# A nanobody against a DUF4352 protein from Amycolatopsis

The target was a DUF4352 domain-containing protein from Amycolatopsis, possibly just one domain of it. The site lay mostly in loops, taking in S54, the stretch from T57 to L66, I82, and E84 to F86. It offered aromatic and aliphatic side chains alongside the acids D62, E64, D65 and E84.

Target sequence: MARQSVDTQQVTLTGTDAGGTSPTAEGDIVDTGGTVFLLVSNTGASPATVTVQSQATYYGLDVEDLAVSVPAGATRAIGPLITEPFGFPASDANYKRAFVDYTGTVADLKRSVLSLT

Starting nanobody: QVQLQESGGGLVQAGGSLRLSCAASGSTSDISSMGWYRQAPGKEREFVAGIKRGGTAKYADSVKGRFTISRDNDTVYLQMNSLKPEDTAVYYCAALVYSYRLGYEPTLYWGQGTQVTVSS

Computed backbone of the complex, before any changes:
Amino acid sequence: MARQSVDTQQVTLTGTDAGGTSPTAEGDIVDTGGTVFLLVSNTGASPATVTVQSQATYYGLDVEDLAVSVPAGATRAIGPLITEPFGFPASDANYKRAFVDYTGTVADLKRSVLSLT
Amino acid sequence: QVQLQESGGGLVQAGGSLRLSCAASGSTSDISSMGWYRQAPGKEREFVAGIKRGGTAKYADSVKGRFTISRDNDTVYLQMNSLKPEDTAVYYCAALVYSYRLGYEPTLYWGQGTQVTVSS
């Protein structure tokens, strides 16, 4: 099983269905950008963790991943998913895209990738 | 703010070993990674080894197999084995402070350095 490439939905004046779909245990590949964010809802009984992997280094030192808790029954908007630090470099097939991992009961999660432009 | 104090440098014969230590103090909760750098006379400062809070380590090619970085909370160590004269340098501890809560303006803090001299 492989990571799922999740399309970015544009937020529009006519409304965008942001209900989302469930991720898998393999996680996602998402766009990055200054107006891009992840919307995650958790209908389960236990908290889940959404991890956006960092690809950034400074003078050879790595930046830790972004880990966000989504409590039971909660919804979290996570962003902006700025290309630095989250996007892969030009040498990678996933250039300017990010990896997102999910822990917990993924069937109880719904996520969307949204952008205001 | 973060202060870094190195120790363990000195003079050693080629083939010998040294262990460097670096303790961080101050506002250490947002330290992400720590590492070691070195600067030989007339050369630019170069990366030697780095380690995340979770223990993932990486090394410059020139020291792989000879040096081992380790970390216990906000103290980082560099075990240097099979030392060569070309390892002679001032070794600097560094800490990367990076917090998503406060924004992602990275700040790199440096120690004063400790001299390592490897004689033939």

All structures and binding outcomes here were computed, not measured. Numbering is sequential along each chain, rather than by an antibody scheme. Each trial changed the parent, the best design so far. Swapped residues belong to the binder, and the residues they touch to the target.

## 1. Y98V and L108I

In CDR3, Y98 lay against target V63 and L108 against Y59. With both swaps, predicted affinity was higher, and this design became the parent. V98 only grazed V63, while I108 reached both Y58 and Y59. The branched isoleucine may have fitted these rings better, though either swap could have contributed.

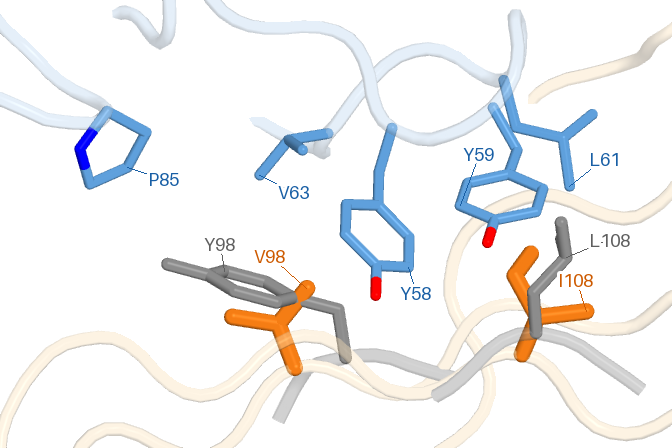
L108I and Y98V near target Y58, Y59 and V63, with old side chains gray, new ones orange and target residues blue. Each close-up shows one of several predicted models, with close polar atoms joined by dashes; some don't hold up in repeat predictions, and the text doesn't count them.

## 2. Y100K, P106I and I108E

Three CDR3 residues changed: Y100 had covered target I82, P85 and F86, P106 had touched Y58, and I108 both Y58 and Y59. Predicted affinity was far lower. K100 met only L66, I106 touched Y58 and V63, and E108 hydrogen-bonded to Y59 but left Y58. Charges probably suited these largely nonpolar surfaces poorly.

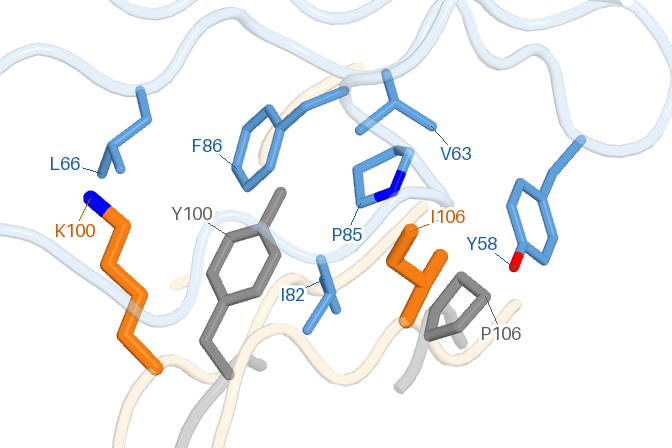
Y100K and P106I near target Y58, L66, I82, P85 and F86.

## 3. K52L, P106M and I108M

K52, in CDR2, rested on target D62 and E64, while P106 and I108 shared Y58. The variant had lower predicted affinity. All three replacements kept their partners, and M108 added L61, but binder Y100 lost P85. The contacts offered no clear explanation.

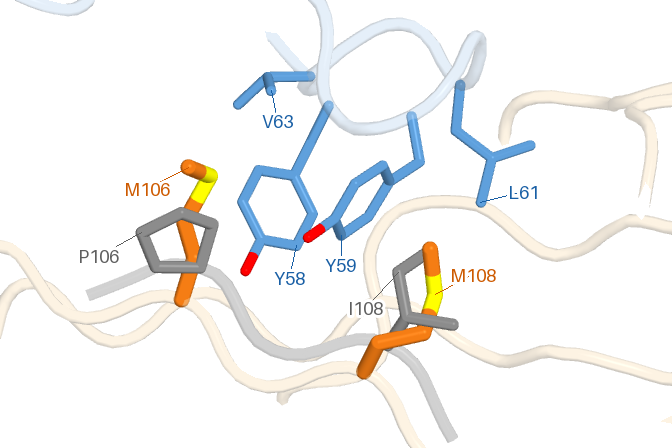
I108M and P106M near target Y58, Y59 and L61.

## 4. E105Y, P106H and T107R

Within this CDR3 stretch, E105 had no lasting contact, P106 leaned on target Y58 and T107 brushed it. Predicted affinity was about unchanged, and the parent stayed. H106 kept Y58, while Y105 and R107 found no stable partner. Binder Y104 gained a hydrogen bond to Y58 but lost V63, perhaps an even trade.

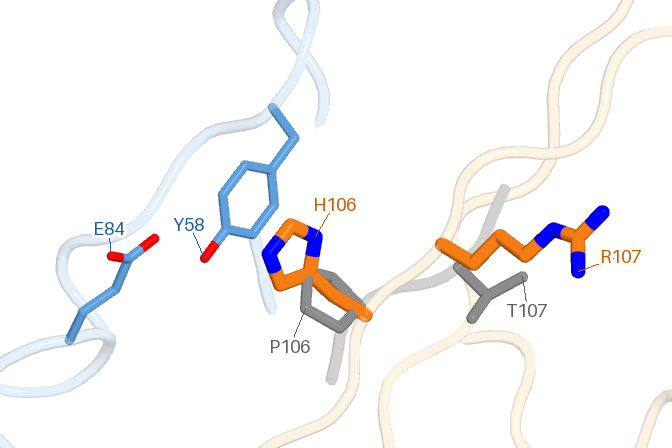
P106H and T107R near target Y58 and E84.

## 5. K52R and L96Y

K52 adjoined target D62 and E64, and L96, in CDR3, nestled among Y58, L61 and V63. Predicted affinity was much lower. The complex could not be modelled reliably, so the new contacts were unknown. Tyrosine may have been too bulky for the leucine's place, although arginine's effect could not be separated.

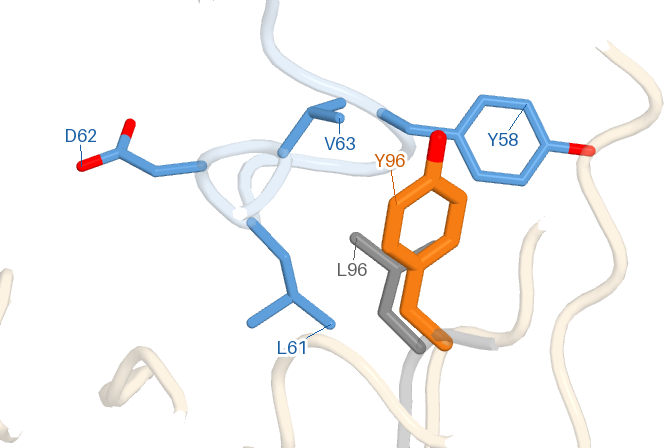
L96Y near target Y58, L61 and V63.

## 6. R53N, V98Y and Y104F

The backbone of R53, in CDR2, hydrogen-bonded to target E64. In CDR3, V98 skimmed V63, and Y104 spanned V63, I82, E84 and P85. Together the swaps gave lower predicted affinity. N53 bonded to E64, and Y98 met Y58, V63 and P85, but F104 made no lasting contact. The restored tyrosine may have displaced that ring.

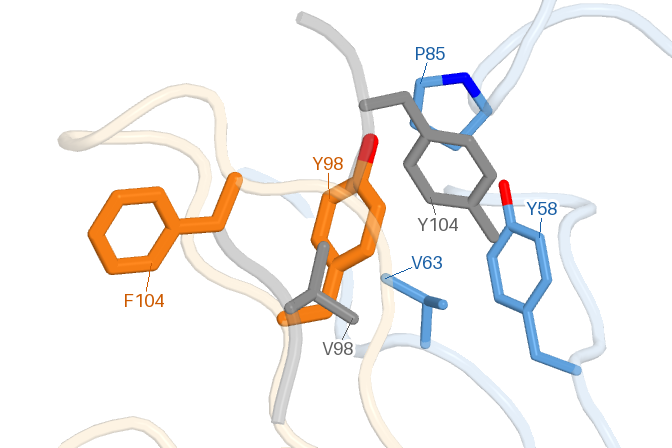
Y104F and V98Y near target Y58, V63 and P85, with the old binder laid onto the new pose.

## 7. S32Q, S33G and Y104W

In CDR1, S32 touched target E64, while S33 touched L61 and bonded to the D62 backbone. Y104 spanned V63, I82, E84 and P85. Predicted affinity held roughly level, leaving the parent in place. Q32 bonded to the E64 backbone, and G33 held D62 through its own backbone. W104 kept the tyrosine's partners and hydrogen-bonded to E84, suggesting room for a larger polar aromatic.

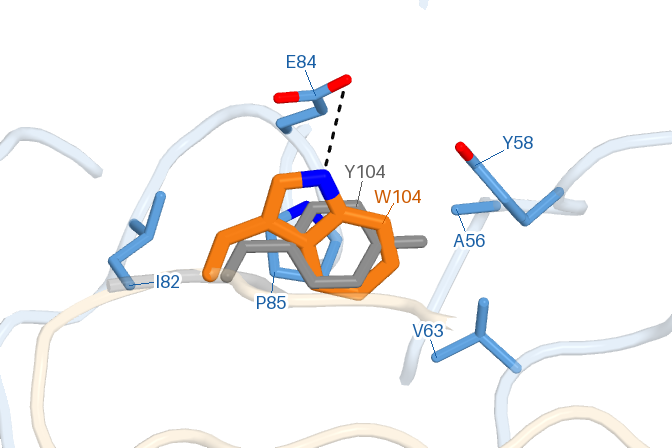
Y104W near target V63, I82, E84 and P85.

## 8. G54S, L96P and I108L

G54, in CDR2, brushed target E64, L96 met Y58, L61 and V63, and I108 lay along Y58 and Y59. The result was far lower predicted affinity. S54 had no stable partner and L108 kept both tyrosines, but P96 retained only L61. Proline probably underfilled the hydrophobic space and may have distorted the backbone.

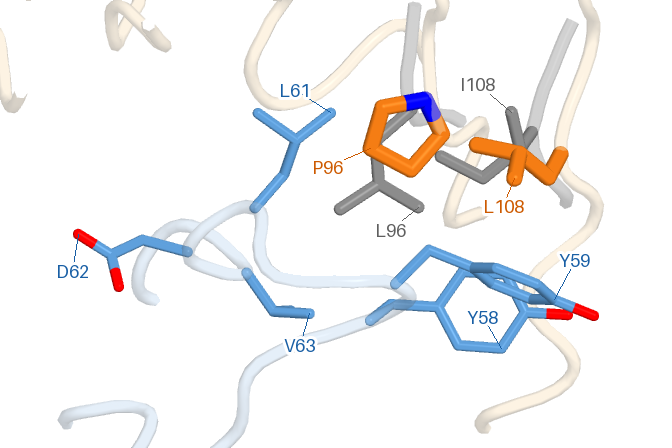
L96P and I108L near target Y58, Y59, L61 and V63.

## 9. V98Y, T107E and I108L

V98 and T107 lightly touched target V63 and Y58, respectively, and I108 met Y58 and Y59. Predicted affinity came out lower. Y98 reached Y58 and V63, E107 made no lasting contact, and L108 lost Y58. Binder L96 and Y104 both lost V63, hinting that the tyrosine crowded its neighbours.

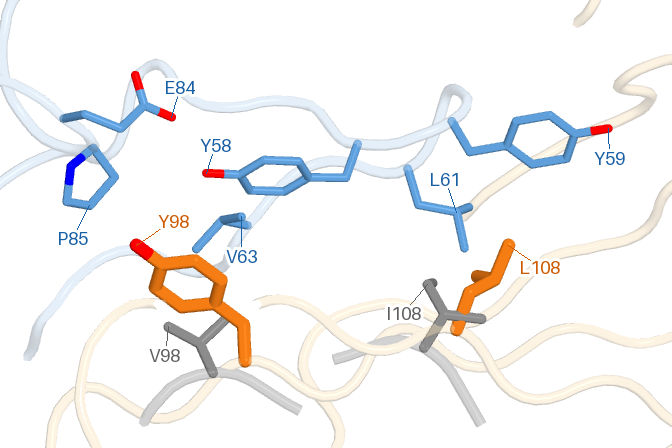
I108L and V98Y near target Y58, Y59 and V63.

## 10. Y100F and P106T

Y100 covered target I82, P85 and F86, and P106 rested on Y58. This pair yielded lower predicted affinity. T106 kept Y58, while F100 held P85 and F86 but lost I82. The hydroxyl may have helped seat the ring, though the threonine could also have been responsible.

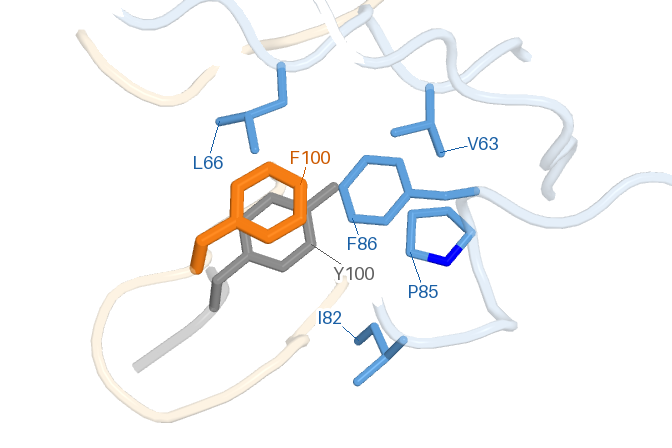
Y100F near target I82, P85 and F86.

## 11. K52L and Y100D

K52 lay beside target D62 and E64, and Y100 over I82, P85 and F86. Predicted affinity was sharply lower. L52 kept both neighbours, but D100 had no stable contact. A short carboxylate was probably a poor substitute for a ring on a hydrophobic patch flanked by acids.

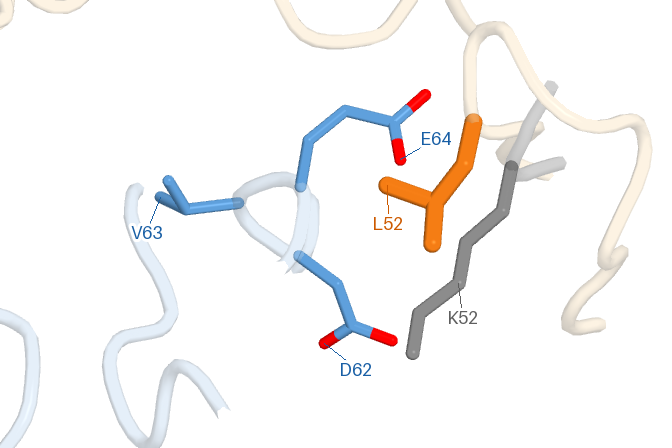
K52L near target D62 and E64.

## 12. A94T and Y100N

A94, at the base of CDR3, grazed target L61, while Y100 covered I82, P85 and F86. Here predicted affinity was far lower. T94 still only grazed L61, and N100 left the patch. Since asparagine is neutral, the trouble at position 100 seemed to extend beyond charge to the missing ring.

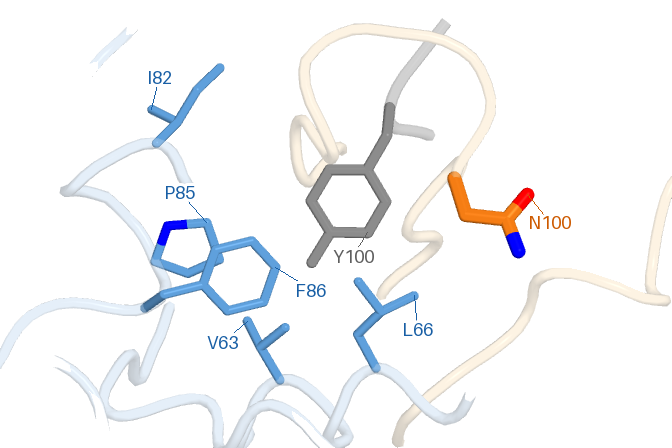
Y100N near target I82, P85 and F86.

## 13. G35T and K52L

G35, in CDR1, brushed target L61, and K52 touched D62 and E64. The combination had much lower predicted affinity. T35 pressed against L61, while L52 only skimmed D62. Binder S33 and Y37 both lost L61, and S33 also lost its bond to D62. Added bulk at position 35 may have pushed the target loop away.

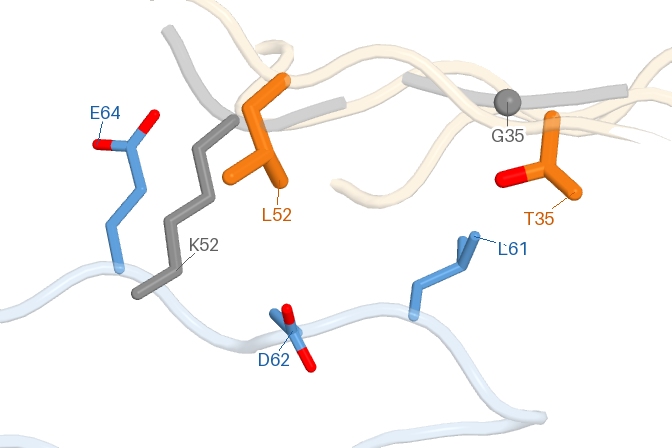
K52L and G35T near target L61, D62 and E64.

## 14. S32M, Y100L and Y104W

S32 touched target E64, Y100 covered I82, P85 and F86, and Y104 spanned V63, I82, E84 and P85. Predicted affinity was substantially lower. M32 added V63 and W104 exchanged I82 for A56, but L100 found no lasting partner. Because W104 had been tolerated in trial 7, leucine was the likelier cause: hydrophobicity alone apparently could not replace the ring.

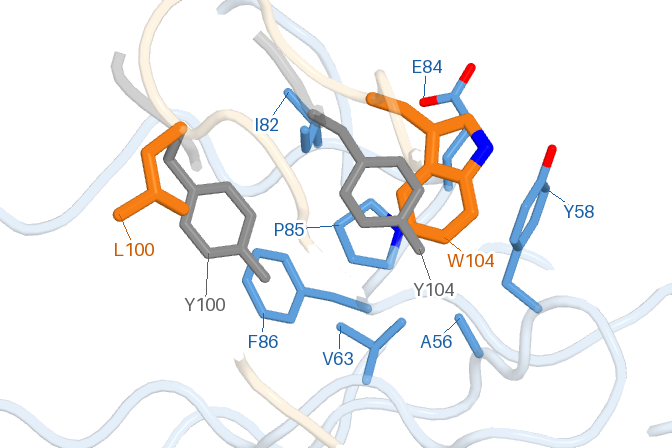
Y104W and Y100L near target A56, V63, I82, P85 and F86.

## 15. E105Y and P106R

E105 had no stable partner, and P106 leaned on target Y58. Predicted affinity was higher, making this the new parent. Y105 remained unengaged, R106 kept Y58, and binder Y100 regained a hydrogen bond to the E64 backbone. Removing an acid and adding a base near target E84 plausibly improved the electrostatics, though neither swap was tested alone.

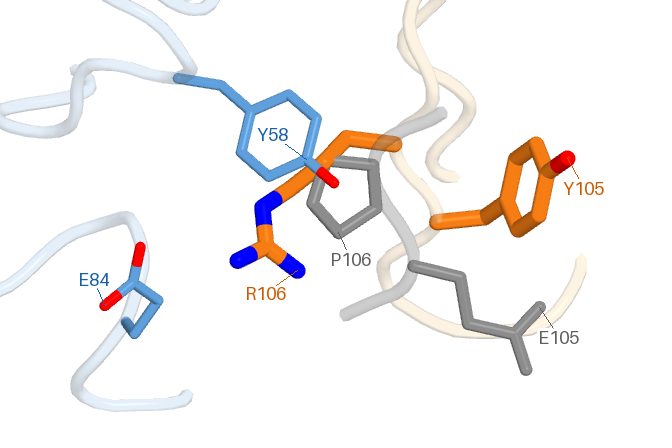
P106R and E105Y near target Y58 and E84.

## 16. S33G, K52S and G54D

S33 touched target L61 and bonded to the D62 backbone, K52 rested on D62, and G54 had no lasting contact. The three swaps gave higher predicted affinity and were kept. G33 merely brushed L61, and neither S52 nor D54 engaged the target, but binder S32 gained a bond to the D62 backbone. Smaller residues at 33 and 52 may have let the loop settle, though the contacts explained little.

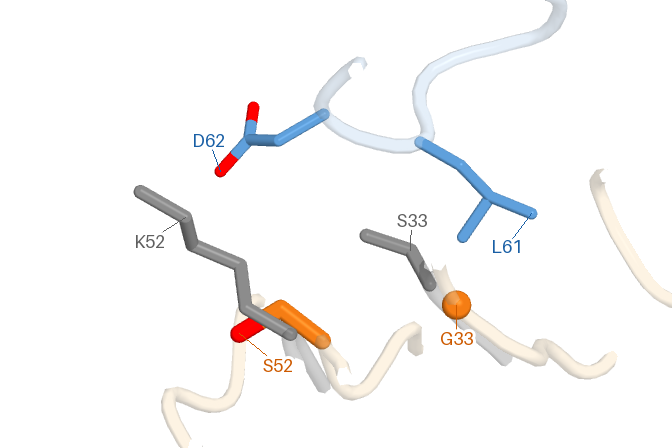
S33G and K52S near target L61 and D62.

## What the target asked of a binder

The best design came from trial 16 and carried S33G, K52S, G54D, Y98V, E105Y, P106R and L108I. Its interface was modelled with confidence, and its predicted affinity was far higher than the starting nanobody's.

Final nanobody: QVQLQESGGGLVQAGGSLRLSCAASGSTSDISGMGWYRQAPGKEREFVAGISRDGTAKYADSVKGRFTISRDNDTVYLQMNSLKPEDTAVYYCAALVVSYRLGYYRTIYWGQGTQVTVSS

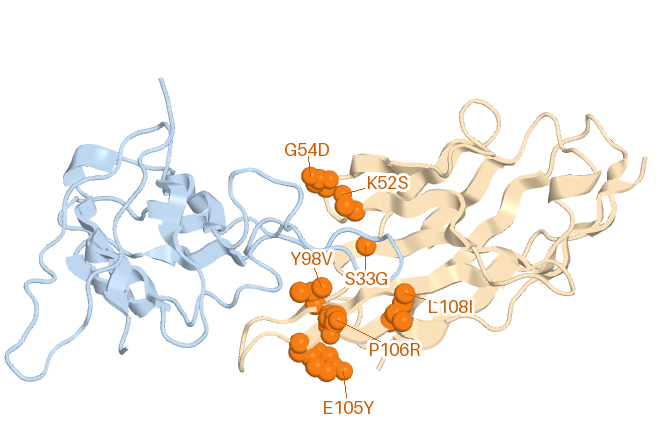
The final complex, with the target pale blue, the binder pale orange and side chains that differ from the start as orange spheres.

The predictions favored an aromatic and aliphatic CDR3 surface. Binder Y100 covered target L66, P85 and F86, and every variant replacing it fared worse, though always alongside other swaps. Position 104 suited tyrosine or tryptophan against V63, I82, E84 and P85. Binder L96, a compact V98 and I108 served the patch formed by target Y58, Y59, L61 and V63, with framework Y37 and W110 also meeting Y59.

Polar contacts completed the modelled interface. Binder S32 bonded to the target backbone, and binder R53, K58 and R106 formed salt bridges with target E64, D62 and E84, respectively. Small residues suited binder positions 33 and 52. Within the limits of combined swaps, the predictions argued against losing the ring at 100, tyrosine or proline at 96, tyrosine at 98, added bulk at 35, and leucine at 52.